A proline stands out at this site on the acyl-CoA thioesterase from Halobaculum, its nonpolar ring presented by a loop beside strands rich in valine, leucine and alanine. The binder is a nanobody, numbered sequentially along its chain rather than by an antibody scheme. Nothing here has been measured: the structures and all changes in binding come from a model.

Target: MTFETTVQPRYRDLDPMGHVNNAVYATYLEHARTAFFREAVGRDLADANVALASLSIEFRRSIDRLGEVTVELAVVDLGTTSATLSYDLRLDGETAATAESVQVALDDEGAPTPIPADVREAFERHPE

Starting nanobody: EVQLVESGGGLVQAGESLRLSCAASGSTSSIVAMGWYRQPPGKQREGVAAILANGSTHYAESVKGRFAISKANAKNTVYLQMNSLRPEDTAVYYCKVDLRKDEYWGQGTQVTVSS

Computed backbone of the complex, before any changes:
Amino acid sequence: MTFETTVQPRYRDLDPMGHVNNAVYATYLEHARTAFFREAVGRDLADANVALASLSIEFRRSIDRLGEVTVELAVVDLGTTSATLSYDLRLDGETAATAESVQVALDDEGAPTPIPADVREAFERHPE
Amino acid sequence: EVQLVESGGGLVQAGESLRLSCAASGSTSSIVAMGWYRQPPGKQREGVAAILANGSTHYAESVKGRFAISKANAKNTVYLQMNSLRPEDTAVYYCKVDLRKDEYWGQGTQVTVSS
Repeated sequence: MTFETTVQPRYRDLDPMGHVNNAVYATYLEHARTAFFREAVGRDLADANVALASLSIEFRRSIDRLGEVTVELAVVDLGTTSATLSYDLRLDGETAATAESVQVALDDEGAPTPIPADVREAFERHPE
Repeated sequence: EVQLVESGGGLVQAGESLRLSCAASGSTSSIVAMGWYRQPPGKQREGVAAILANGSTHYAESVKGRFAISKANAKNTVYLQMNSLRPEDTAVYYCKVDLRKDEYWGQGTQVTVSS
């Protein structure tokens, strides 16, 4: 099953035209990853060392008001040392953006490592 | 399909240097990370170094300051410069490449450091 969380856009997120700045979408995705690790894995993201190797965002429609955004997150690929997550950001039930990110697992000392077993098990419960 | 060809391993004495290379060929356009892992005799495979598409590098504590990872983007090649080698660096070294939905491992190259 997928994972869902919500993000509340703030007044400061809007550009002068009244739309959420495109760069701010990445912070919404980071919020979703943080919530996912805490709720699904039981770890703070700060304690689960990962390096973000890739992030892509496809913008579908502008977020032009301060309404609650739902972020749906799924694990779409799970390798030995890396995982690919997908995101669907929705406002009023309609997709505003889709995204993907690739995370590379690091150990506590910053070295590349196989994904820890508990993280892998939790990720396996959240396929698309 | 990505094929990885590792080279540069061998037998050296403690304190000497080696440079490993790993050339990726095939469908390489979406490589997001490249790295090196090693398997010491009788131990599990462990991470040594990784370089991400944005150029950031990550190292095991035991090799920081001695090893340097780099890449040549035009050649899809990752390198590991190993300086000040120690007997405990003896291992089979594996190249690894990550794409968005796939990963590939090299065949491994033996590095043996004698005292």

That proline is the target's P112, and the nanobody's Y37 and A50 start out against it. Nearby strands supply the target's A53, V102, V104 and L106. CDR3 meets a more polar stretch, the target's D77 through T84, which includes a loop carrying T80 and T81. Every substitution is in the nanobody, and each mutant is compared with the baseline, the best design up to that point.

The first mutant combines D98F, K101D and E103D in CDR3, and computed binding goes down. In the starting design, D98 hydrogen bonds to the target's S82, K101 rests on its D77, and E103 hydrogen bonds to its T80. The mutant cannot be placed reliably, so its contacts are unknown. An aspartate facing D77 could be repelled, but the three changes cannot be separated.

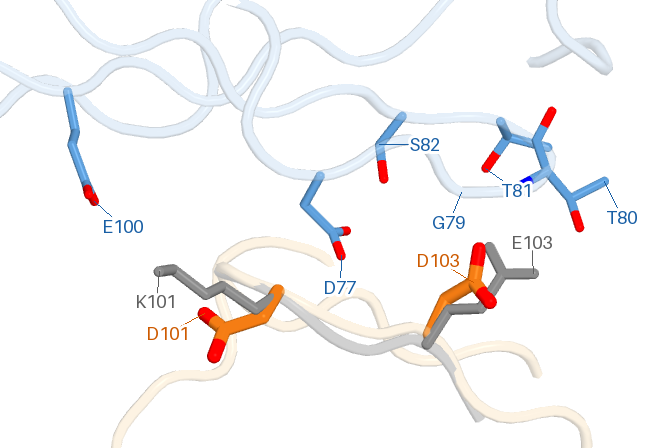
E103D and K101D laid onto the earlier pose, with old side chains gray, new ones orange and target residues, including D77, T80 and T81, blue. The close-ups each come from a single predicted structure, whose polar contacts are dashed; the description keeps to bonds found in a majority of the models.

A33W, in CDR1, is predicted to stabilize the complex greatly. Alanine only grazes the target's V104, whereas tryptophan lies against both V104 and P112 and hydrogen bonds to T81. An indole suits such a spot, offering a broad nonpolar face with a donor at its edge. The pose also shifts: the nanobody's N54 reaches the target's L52 and A53, and H58 reaches its G110, while Y37 and K96 let go of T81 and V32 leaves A53. This becomes the baseline.

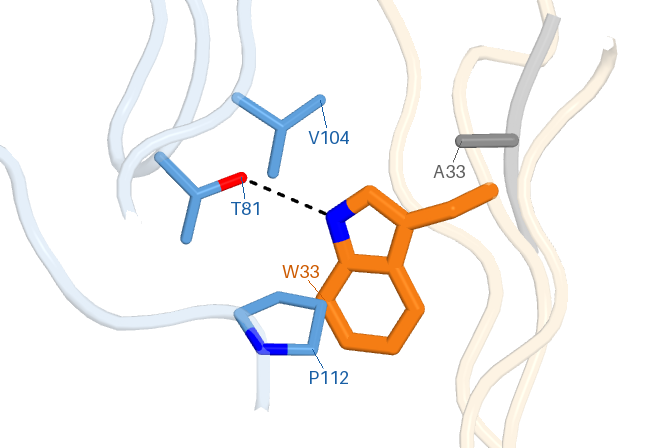
A33W with the target's T81, V104 and P112.

With D98A, computed binding goes up. In the shifted pose this CDR3 aspartate hydrogen bonds to the target's T81, and alanine makes no lasting contact. Perhaps that bond does not repay the cost of stripping water from a carboxylate. A98 is carried forward.

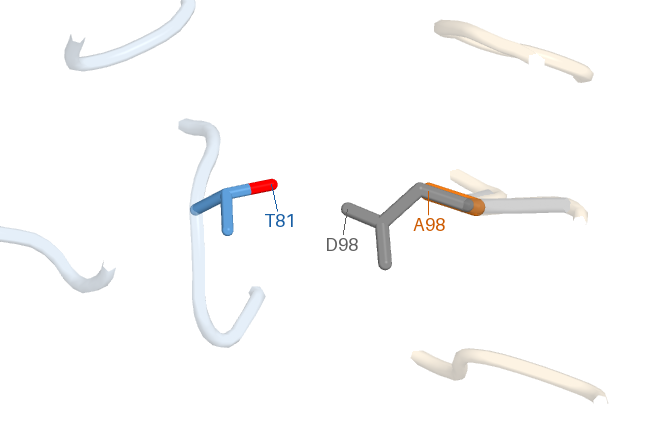
D98A beside the target's T81.

Y59I, in CDR2, is predicted to stabilize the complex and joins the baseline. Neither tyrosine nor isoleucine touches the target consistently, so the contacts do not explain the gain.

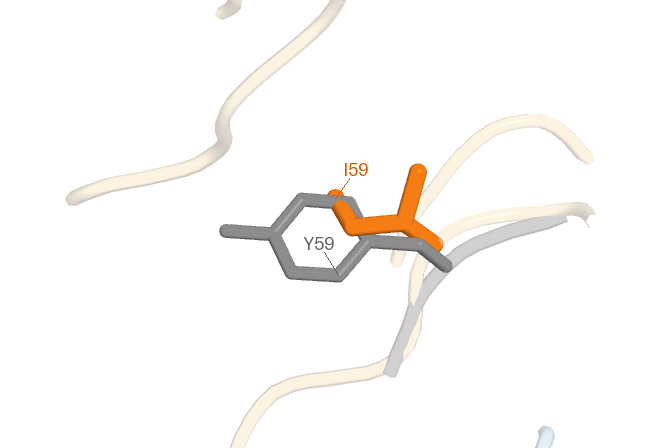
Y59I, with no target residue near enough to draw.

Making W33A, R100K and E103G together sends computed binding sharply down. Besides the indole, this removes a well-connected CDR3 arginine: R100 lies on the target's D77 and T84, forms a salt bridge with its E100, and hydrogen bonds backbone to backbone with its G79. The glutamate that rests on the target's T80 goes too. No dependable pose emerges, and the loss cannot be divided among the three.

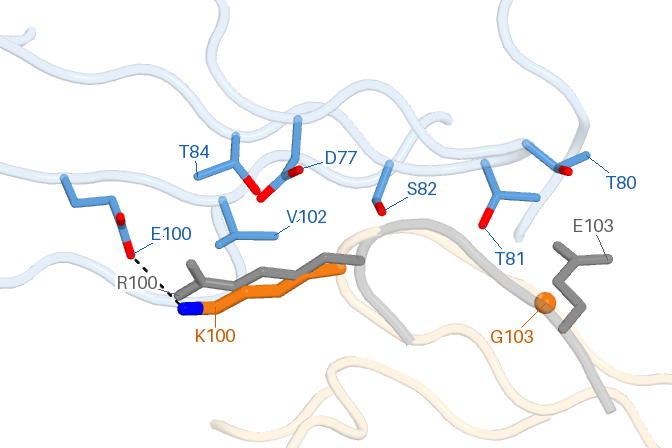
R100K and E103G among target residues including D77, T80, T84 and E100.

W33F is predicted to destabilize the complex. Phenylalanine still covers the target's V104 and P112 and touches T81, but it has no donor for the hydrogen bond. Elsewhere, the nanobody's H58 trades the target's E109 for L106 and the G110 backbone, and E103 picks up a bond to T81. Evidently an aromatic ring alone falls short, probably for want of the indole's NH and larger surface.

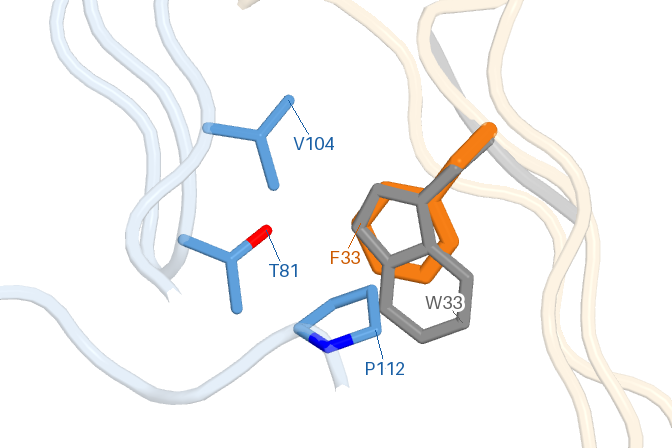
W33F with the target's T81, V104 and P112.

Computed binding falls for the CDR2 mutant A50T, L52Y and N54F. Threonine stays on the target's P112. Tyrosine extends the leucine's contact with V104 to L106 and P112, and hydrogen bonds to the G110 backbone. Phenylalanine lies on the target's L52 and A53, but the hydrogen bonds that N54 made to their backbone are gone. The added packing may not make up for that polar pairing, though no substitution is tested alone.

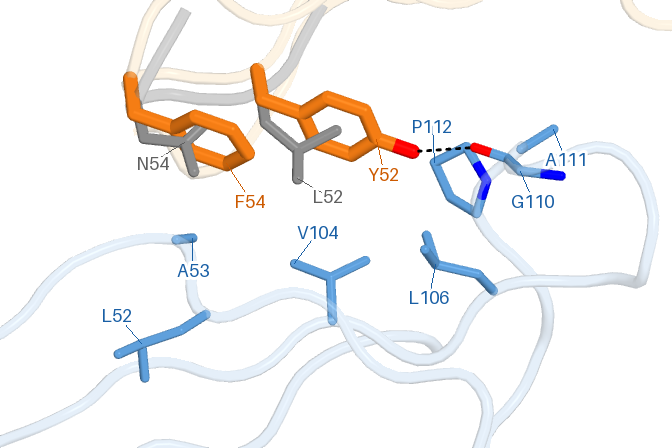
L52Y and N54F with target residues including L52, A53, V104, L106 and G110.

W33T lowers computed binding. Threonine touches the target's V104 but loses both P112 and the bond to T81. It has a donor, but presumably on too short a side chain to span the patch as tryptophan does.

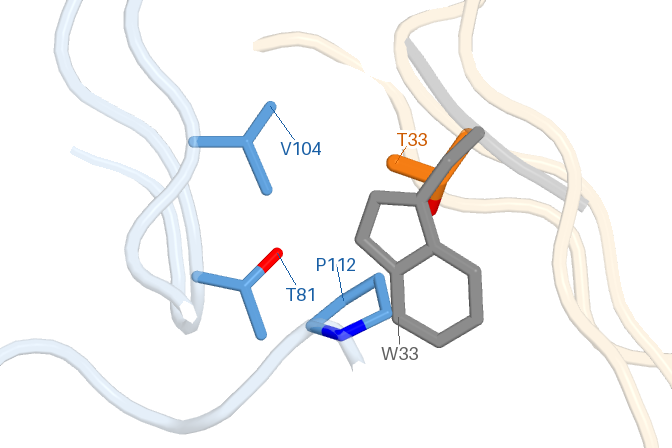
W33T with the target's T81, V104 and P112.

Together, V32I, N54A and R100L are predicted to destabilize the complex severely. In CDR1, isoleucine sits on the target's V102 just as valine does. Alanine at 54 gives up the bonds to the target's backbone, and leucine at 100 merely brushes the surface where arginine had its salt bridge and backbone bond. The nanobody's K101 gains a salt bridge to the target's D77, and H58 moves from E109 toward L106 and G110. Losing polar anchors in both CDR2 and CDR3 is the likely cause.

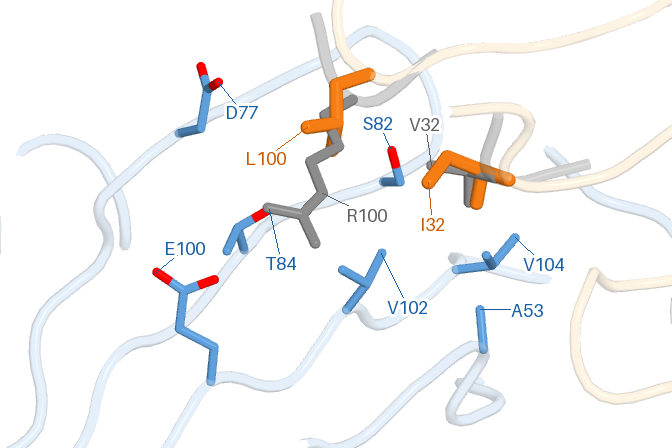
R100L and V32I with target residues including D77, T84, E100 and V102.

V32I, L52W and N54I bring a large drop in computed binding. I32 again keeps the target's V102, and the new tryptophan spreads over its A51, V104, L106 and P112, while the backbone of the nanobody's R100 gains a bond to S82. I54, however, loses steady contact altogether. Replacing N54 is common to all three CDR2 losses so far, which suggests that it matters, although bulk at 52 or the change at 32 could also contribute.

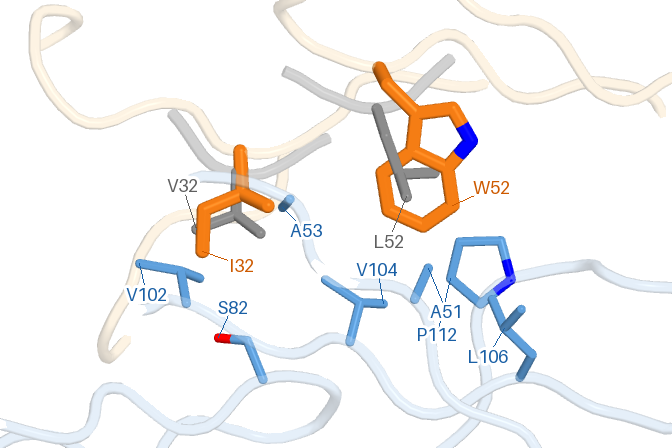
L52W and V32I with target residues including A51, V102, V104, L106 and P112.

The combination of L52I, L99F and E103D is predicted to stabilize the complex. Isoleucine at 52 lies on the target's A53, where leucine lay on V104. In CDR3, F99 only skims the target's S82, as leucine did, and the shorter D103 all but leaves T80. The nanobody's K101 also forms a salt bridge with the target's D77. No one substitution can be credited, and all three enter the baseline.

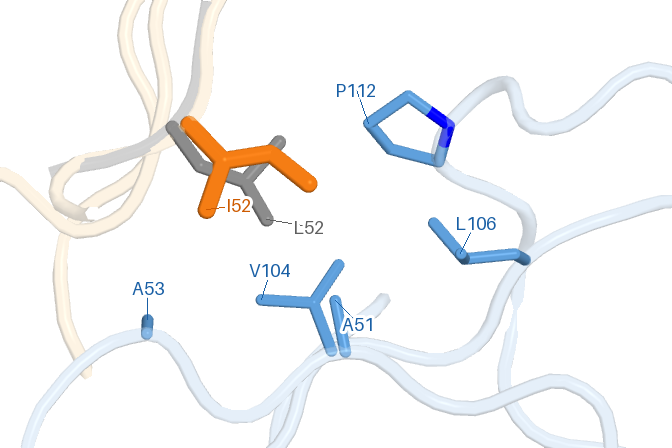
L52I with target residues including A53, V104 and P112.

R100L on its own takes computed binding down. Leucine finds the target's V102, but abandons D77, T84, the G79 backbone bond and the salt bridge to E100. With acidic residues on either side, this part of the target appears to suit a long cationic side chain better than a hydrocarbon.

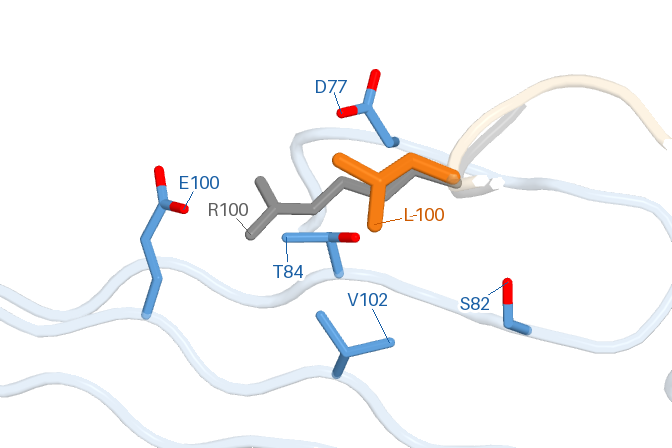
R100L with the target's D77, S82, T84, E100 and V102.

Reverting with F99L leaves computed binding essentially unchanged, and the baseline keeps F99. Both residues make only glancing contact with the target's S82. The salt bridge from the nanobody's K101 to D77 disappears at no evident cost, so the earlier gain probably owes more to L52I, E103D or both.

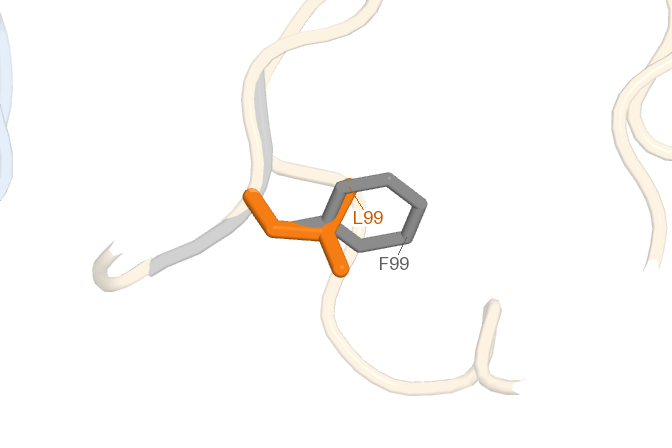
F99L, with no target residue close enough to show.

A mutant carrying A50L, H58I and D103Q is predicted to destabilize the complex. Leucine makes poorer contact with the target's P112 than alanine does. Isoleucine at 58 keeps the target's G110 and A111 but loses E109, including the bond to its backbone. Q103 gains a hydrogen bond to T81, and the nanobody's I52, N54 and R100 add contacts, but W33 comes off V104 and K101 loses its salt bridge. One reading is that extra bulk at 50 disturbs the fit around the proline, though the lost histidine bond could matter as much.

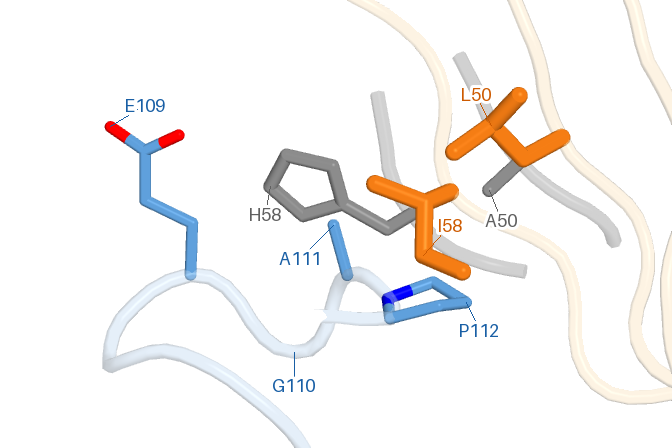
H58I and A50L along the target's E109, G110, A111 and P112.

Computed binding drops with F99I. The faint contact with the target's S82 vanishes, and the nanobody's R100 replaces K101 in the salt bridge to D77 while gaining a backbone bond to S82. These contacts hardly explain the result, since leucine at 99 also loses the K101 bridge without penalty. A beta-branched residue may suit the shape of CDR3 less well.

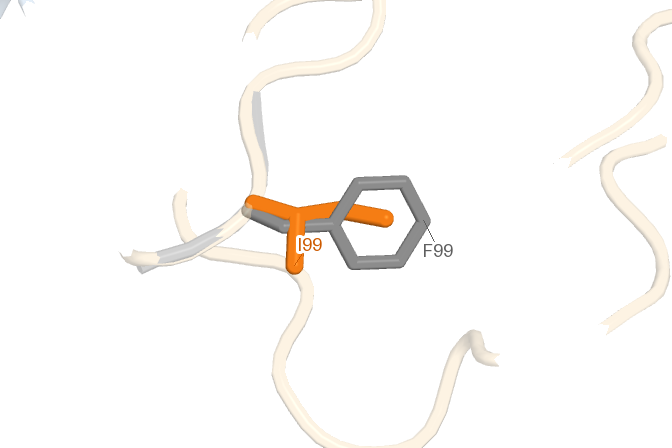
F99I, with no target residue within drawing range.

A98S, R100L and K101T, all in CDR3, are predicted to destabilize the complex. Serine, like alanine, scarcely reaches the target's T81. Leucine again exchanges the arginine's network for V102, and threonine touches D77 but cannot pair with its charge. Removing both positive charges fits poorly with this acidic patch, though R100L alone is enough to cause a loss.

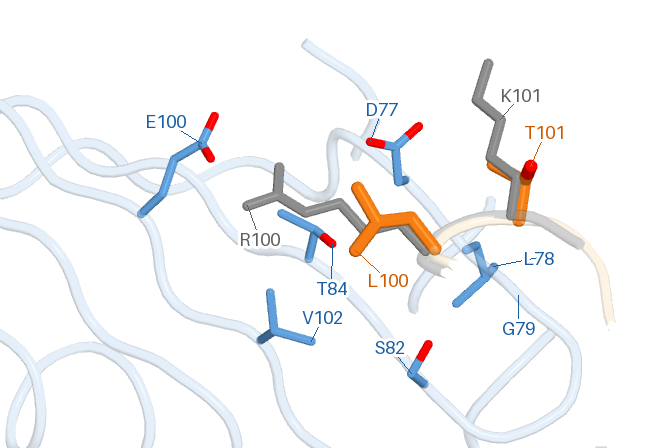
R100L and K101T with target residues including D77, G79, T84, E100 and V102.

H58Y is predicted to neither stabilize nor destabilize the complex appreciably, so H58 stays. Tyrosine lies along the target's E109, G110 and A111 as histidine does, and hydrogen bonds to the E109 side chain instead of its backbone. Either polar ring seems to serve.

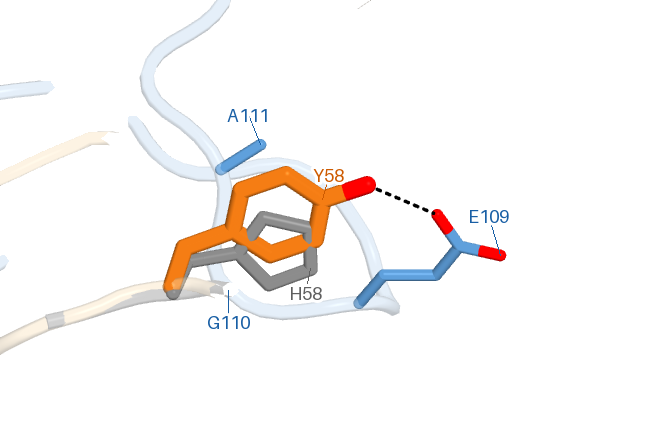
H58Y against the target's E109, G110 and A111.

With W33A alone, computed binding plunges. Alanine keeps a contact with the target's P112 but loses V104 and the bond to T81. The nanobody's R100 gains a salt bridge to D77 and D103 settles on T80, without making up the difference. Even after the other changes, the interface appears to depend heavily on the indole.

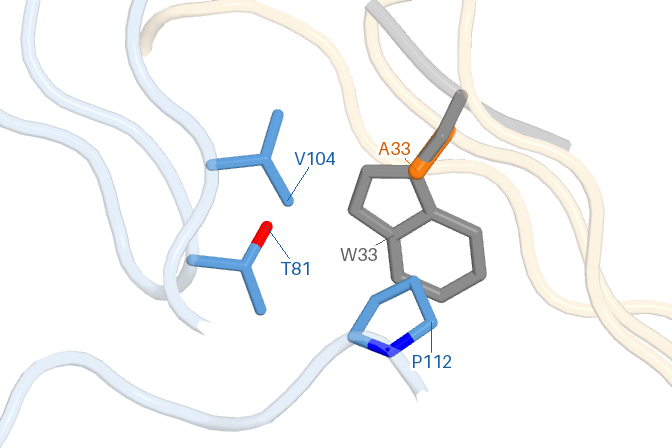
W33A with the target's T81, V104 and P112.

The best design overall carries A33W, L52I, Y59I, D98A, L99F and E103D. Its interface is modelled with confidence, and its computed binding is far above that of the start.

Final nanobody: EVQLVESGGGLVQAGESLRLSCAASGSTSSIVWMGWYRQPPGKQREGVAAIIANGSTHIAESVKGRFAISKANAKNTVYLQMNSLRPEDTAVYYCKVAFRKDDYWGQGTQVTVSS

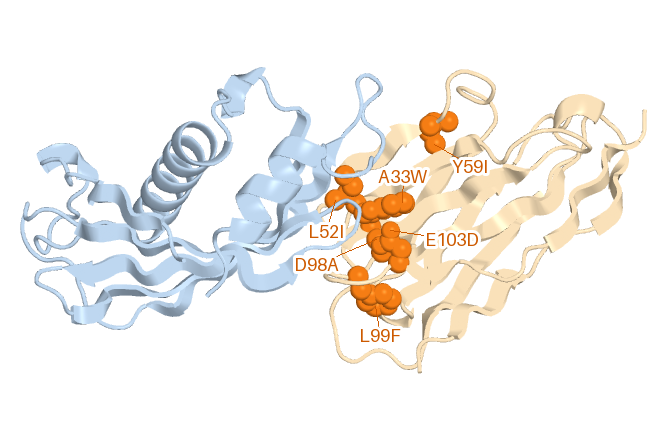
The whole final complex, with the target pale blue, the nanobody pale orange and side chains that differ from the start as orange spheres.

Above all, the predictions favor tryptophan at nanobody position 33, covering the target's V104 and P112 while hydrogen bonding to T81. Phenylalanine, threonine and alanine all do worse. They also favor arginine at 100, lying across the target's D77 and T84 and pairing with its E100, and a polar ring at 58, histidine or tyrosine, along the target's E109 to A111. Asparagine at 54, bonded to the backbone of the target's L52, looks worth keeping, although it is only ever replaced alongside other residues.

Around these anchors, the favored design uses modest aliphatic side chains: V32 on the target's V102, A50 on its P112 and I52 on its A53. Alanine is preferred to aspartate at 98, and isoleucine to tyrosine at 59, the latter for no visible reason. Position 99 takes phenylalanine or leucine better than isoleucine, and the salt bridge from K101 appears dispensable. What the predictions discourage is trading polar anchors for hydrophobic bulk: large aromatics at 52 touch more of the target, yet the mutants that carry them, all lacking N54, have lower computed binding.